Researcher: The target is a LURP-one-related family protein from Nocardia, with this sequence: MRFVMRQRVLSLGQDYWVTDSAGNRVFLVDGKVLTFRRRFQLRGPGGEIYAVAHRRLIALRDTMVVRSGGRHAATVRTKLFSPVRHSFTIALANGERWVARGDLIEKNNTLEGPQGVVAHTSHRWFRIRDSYGVEIYHPDVPLALALVVCIDEMVAAERARE

The starting design is a 77-residue minibinder: NVIYIVLKFGNYEIKMKIVKKDGYLEFDVTATYKDENGKKRTAKVKFTMPYRSDLTIEEILDRVDDELFDELDKQEQ

Here is the predicted structure of the unmutated complex.
């Protein structure tokens, strides 16, 4: 299933709608910056909360944590001492590790789990300014989408510090 | 066996007292920060975790961050 994402609206302090290819609103990325804590909620059109992600305040390396149903679901951390800029580790609560392959800056990449491609990100499907496409192959669509948002935010933050 | 740690992350100062007991660690953590209006704010959490000889600093900091995030979230409700 393919979604249209906004290519960084600013930090996590603003919200935006994720749409399908026909322009229907499917998810709301509801960002908040509360007392220098950065987080977002992934919500449905009726306001239901599918996932909550936040940047850790205390960490040795830049880290975002995703919760679903009040439980820990995944952790995304930047790699220390990596020869590749914008490298991340993705650890799921179920013990799986996912990897990002390709160009995270230009939004031409995949997230891959032990059972194959989880998400494919591309500009080429939709020619909408400040937007990119994501196709999700994983059965937990909100979790996969939340992780794409986390990586996008972490890449944007790293680039802002360069 | 008592350790005192002071960490600074952005606009936060975090003071931790960590006491090793038989089989577990006790934490007394205070985060102090200035809010957007410059007003000084404080969050305090106390908790324990099981001791393991292979505990990493990252695991410890993750737990402290979880507890502080939950406390800060409560204060905003």

How does it sit on the target?

Modeller: Structures and effects alike are computed rather than measured, with each effect reflecting how a prediction rates the interface. The binder's helix lays acidic residues, including E58, D62, D65 and D73, along an arginine-rich surface. Binder F9, I14 and L61 meet I58 in a target loop, while binder Y12 hydrogen-bonds to the backbone of target T35 in another loop.

Researcher: The first trial is D to S at binder position 70, where the helix aspartate forms a salt bridge with target R67. What happens?

Modeller: The modelled interaction gets weaker, and the starting design remains the parent, the best so far. The mutant cannot be placed reliably, so lost charge pairing is only a plausible cause.

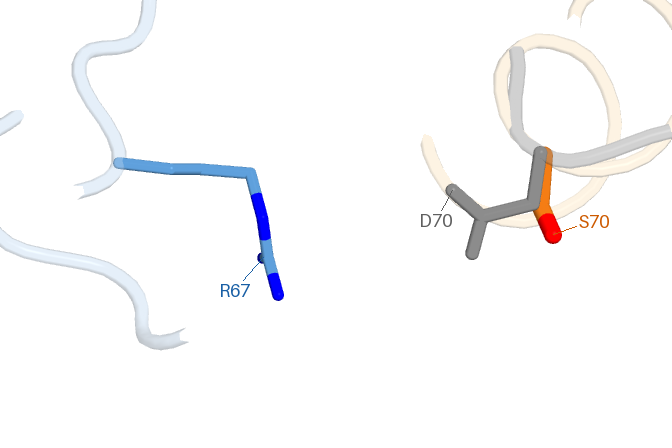
D to S at position 70 beside target R67, with the old side chain gray, the new one orange and the target blue. Throughout, dashed lines are the polar contacts of just the one model drawn; the description keeps to bonds found in a majority of the models.

Researcher: What about S to E at position 53, a loop residue with no consistent target contact?

Modeller: It is predicted to be tolerated, with no clear gain, and is not kept. The glutamate finds no partner either. Binder D66 gains a salt bridge to target R67 while binder L72 and E76 lose target R37, changes that may offset each other.

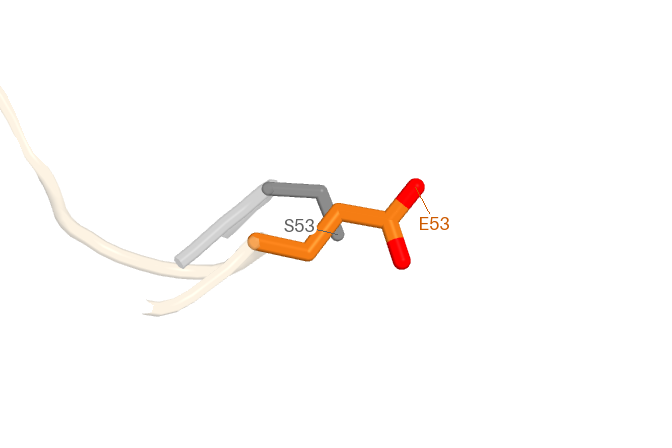
S to E at position 53, with no target residue close enough to show.

Researcher: Helix residue E76 touches target L34, hydrogen-bonds to T35 and pairs with R37. How does E to L at position 76 fare?

Modeller: Computed binding goes down, so the glutamate stays. Leucine rests against target L34 and F36, but that nonpolar contact apparently cannot replace the hydrogen bond and salt bridge.

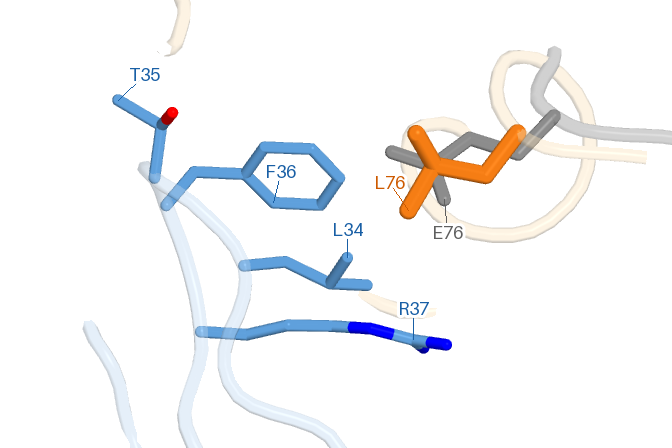
E to L at position 76, with target L34, T35, F36 and R37.

Researcher: And L to Y at position 72, where the helix leucine lies against target R37?

Modeller: That is predicted to be damaging, and the parent stands. The larger ring may fit poorly, but the mutant's placement is too uncertain to tell.

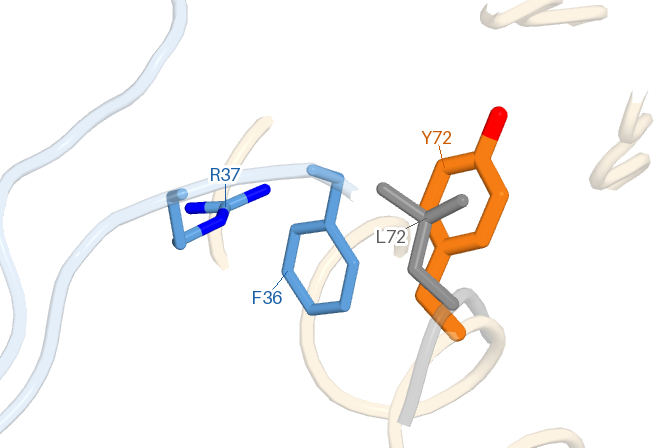
L to Y at position 72, with target F36 and R37.

Researcher: Helix residue V64 only grazes target I58. What does V to A at position 64 do?

Modeller: The modelled interface improves greatly, and this becomes the parent. Alanine also just brushes target I58, but binder M16, D65 and L68 now close around that isoleucine. Binder F9 leaves it, and binder Y12 loses its hydrogen bond to target T35. The smaller side chain probably lets I58 settle between the binder's helix and sheet.

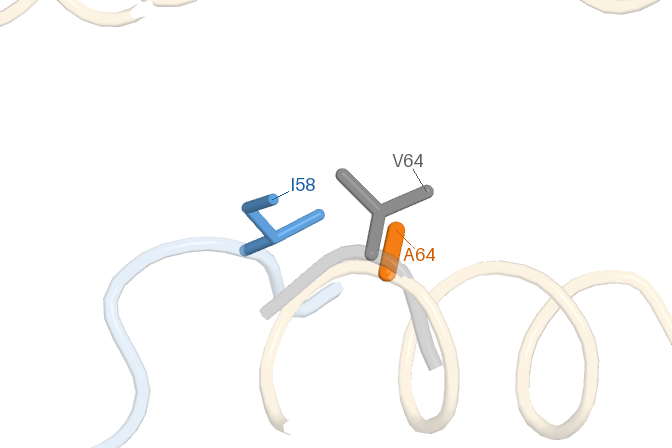
V to A at position 64, with target I58.

Researcher: Binder M16, on the second strand, now touches target I58. What follows from M to I at position 16?

Modeller: Computed binding goes down sharply, so methionine is retained. Isoleucine makes no lasting target contact, and binder F9 and Y12 resume their earlier contacts with target I58 and T35. A shorter, branched side chain likely lacks methionine's flexible reach.

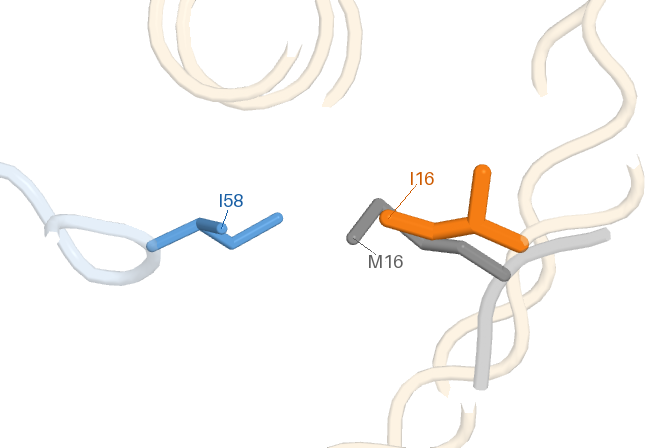
M to I at position 16, with target I58.

Researcher: Binder L7, on the first strand, also meets target I58. What about L to M at position 7?

Modeller: This is predicted to weaken binding greatly and is dropped. The methionine does not hold the target, binder M16 and L68 lose target I58, and binder F9 and Y12 again revert. Leucine's shape seems to support the whole pocket.

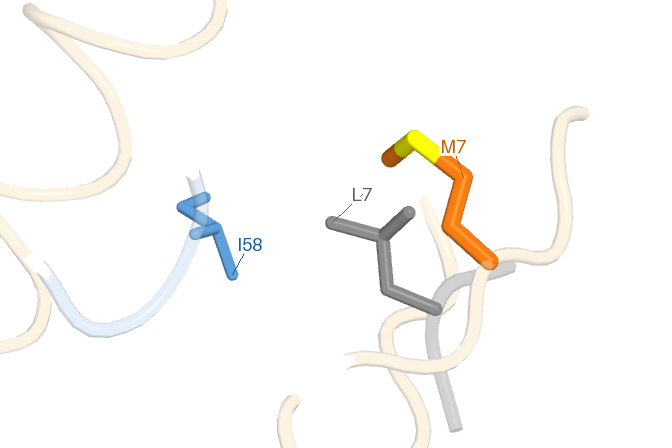
L to M at position 7, with target I58.

Researcher: In the parent, helix residue F69 lies against target R37 and H54. How does F to M at position 69 compare?

Modeller: The modelled interaction gets stronger, giving a new parent with both A64 and M69. Methionine keeps target H54 and touches L57 in place of R37. A flexible chain may follow this surface better than a rigid ring.

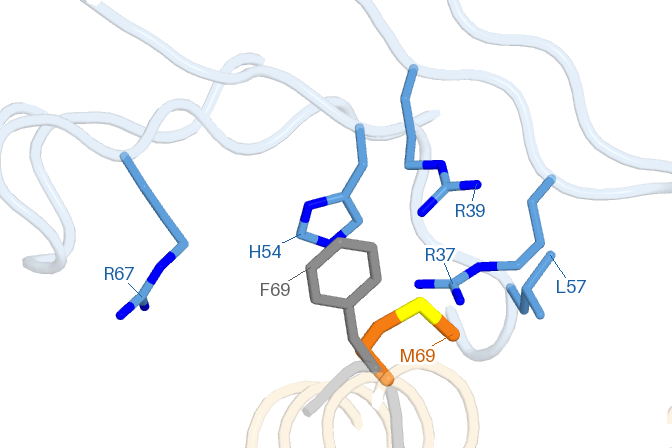
F to M at position 69, with target R37, R39, H54, L57 and R67.

Researcher: Helix residue D62 rests on target R56 and forms salt bridges with R56 and R77. What does D to L at position 62 do?

Modeller: It is predicted to be highly damaging, so the aspartate stays. No trustworthy arrangement emerges for the mutant, though removing a negative charge shared by two arginines is a likely cause.

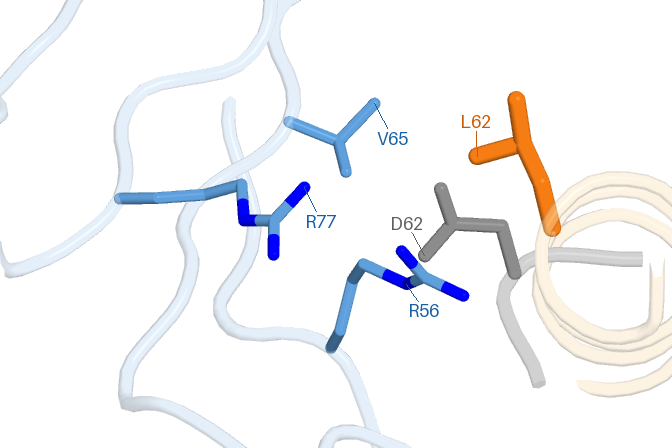
D to L at position 62, with target R56, V65 and R77.

Researcher: What about L to M at position 7 on the current parent, where the leucine still touches target I58?

Modeller: The modelled interface again deteriorates severely, and leucine is kept. Methionine only skims target I58, binder M16 loses it, and binder Y12 and Y33 lose target F36. The earlier contacts of binder F9 and Y12 return, suggesting a slide back toward the starting arrangement.

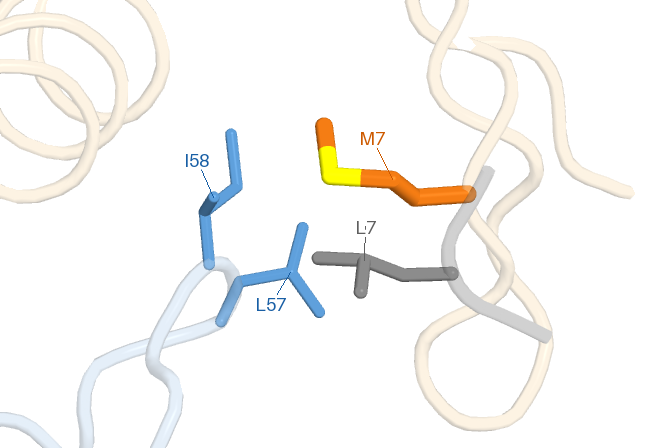
L to M at position 7, with target L57 and I58.

Researcher: And Y to N at position 4, a first-strand residue without a regular target partner?

Modeller: Computed binding is about level, and the parent is unchanged. Asparagine also stays out of the interface, which probably explains it.

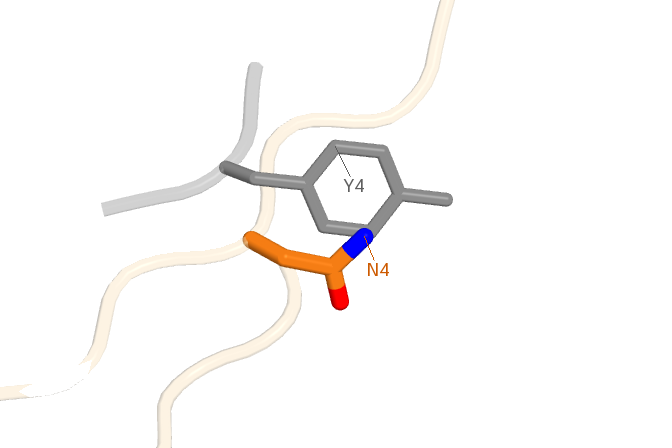
Y to N at position 4, with no target residue near enough to draw.

Researcher: Binder T30, on the third strand, makes no persistent target contact. What happens with T to I at position 30?

Modeller: The modelled interaction holds steady, and the mutation is not adopted. Isoleucine gains no contact, so its extra nonpolar surface presumably goes unused by the target.

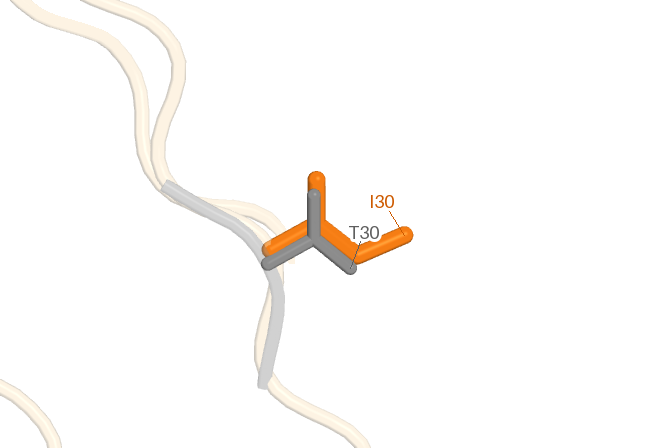
T to I at position 30, with no target residue in range.

Researcher: How about K to H at position 46, on the fourth strand and likewise without stable target contact?

Modeller: It is predicted to be tolerated but brings no clear benefit, so the parent stays. Histidine does not engage the target either, and the charge here seems to matter little.

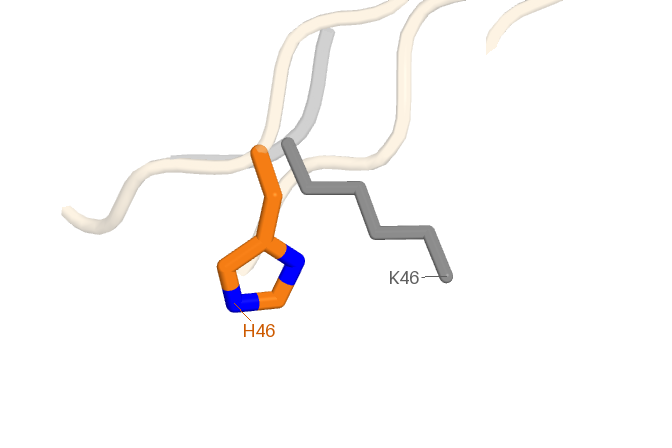
K to H at position 46, with no target residue close enough to appear.

Researcher: Helix residue D73 forms salt bridges with target R37 and R39. What does D to E at position 73 give?

Modeller: A weaker modelled interaction, so aspartate remains. Glutamate pairs only with target R37, and binder E76 also loses its bridge to target R39. With the charge unchanged, the extra length probably upsets the geometry of this network.

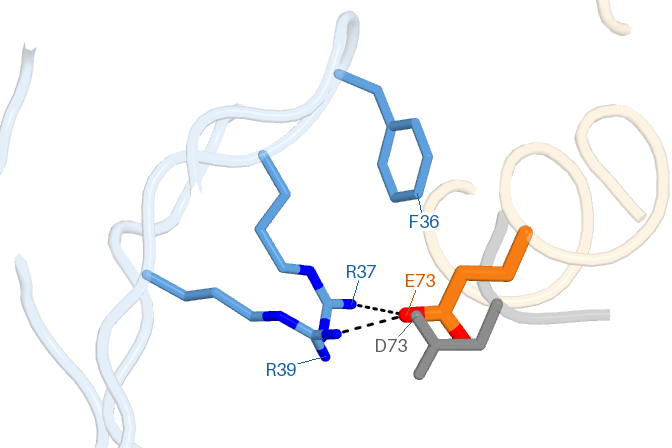
D to E at position 73, with target F36, R37 and R39.

Researcher: Binder L72 now touches both target F36 and R37. What about L to V at position 72?

Modeller: The modelled interface deteriorates, and leucine stays. Valine keeps target F36 but misses R37, and binder E76 loses target R39. Since tyrosine also fares worse here, on an earlier parent, leucine may offer a suitable intermediate size.

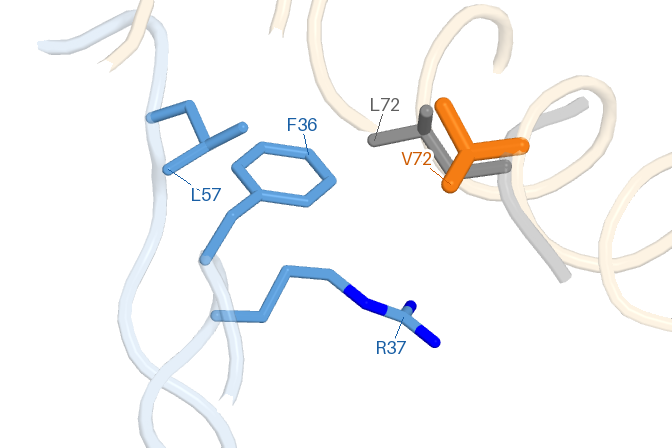
L to V at position 72, with target F36, R37 and L57.

Researcher: Binder Y33, on the third strand, lies against target F36. How does Y to E at position 33 turn out?

Modeller: It is predicted to weaken binding substantially and is not carried forward. Glutamate still touches target F36 and hydrogen-bonds to its backbone, and binder A31 and A43 reach F36 too. However, binder Y12 loses that ring and binder D73 loses target R39. The new contacts apparently cannot make up for the lost aromatic packing and salt bridge.

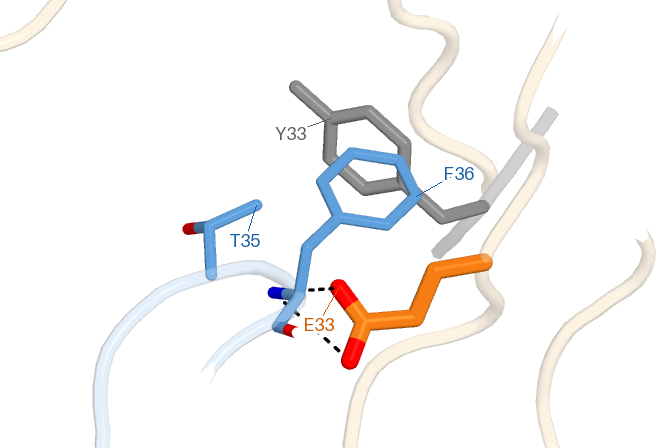
Y to E at position 33, with target T35 and F36.

Researcher: Which design is best overall?

Modeller: The one combining V to A at position 64 with F to M at position 69. Its computed binding is far stronger than the starting design's, and its interface is confidently predicted.

Its sequence is: NVIYIVLKFGNYEIKMKIVKKDGYLEFDVTATYKDENGKKRTAKVKFTMPYRSDLTIEEILDRADDELMDELDKQEQ

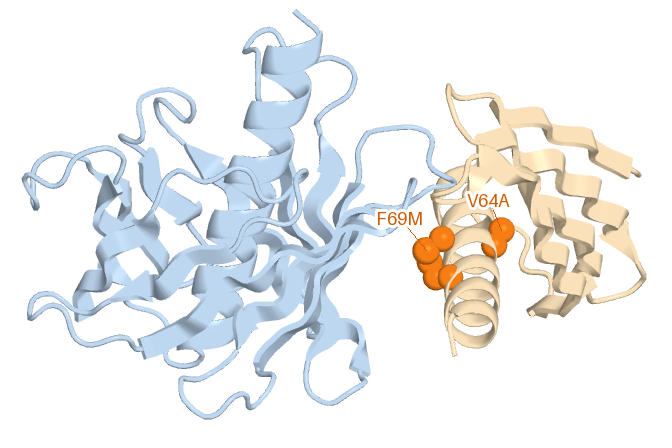
The whole final complex, with the target pale blue, the binder pale orange and the changed side chains, A64 and M69, as orange spheres.

Researcher: What does this target want from a binder?

Modeller: The predictions favor a fitted nonpolar pocket for target I58, lined by binder L7, I14, M16, L61 and L68, with a small residue at position 64 apparently leaving room. Binder D65 hydrogen-bonds to the backbone of that same target loop. Nearby, methionine is preferred to phenylalanine at binder position 69, against target H54 and L57, while binder Y12, Y33 and L72 give target F36 aromatic and aliphatic partners.

They also favor acidic helix residues facing the target's arginines: E58 toward R61 and R77, D62 toward R56 and R77, D65 and D66 toward R56, and D73 and E76 toward R37 and R39. Binder positions 4, 30, 46 and 53 accept the mutations tried, without clear gain.

In the binder, the predictions argue against removing the charge at 62, 70 or 76, lengthening D73, resizing L72 or trading the ring of Y33 for an acid. They also disfavor the seemingly conservative swaps at L7 and M16, where shape appears to matter as well as hydrophobicity.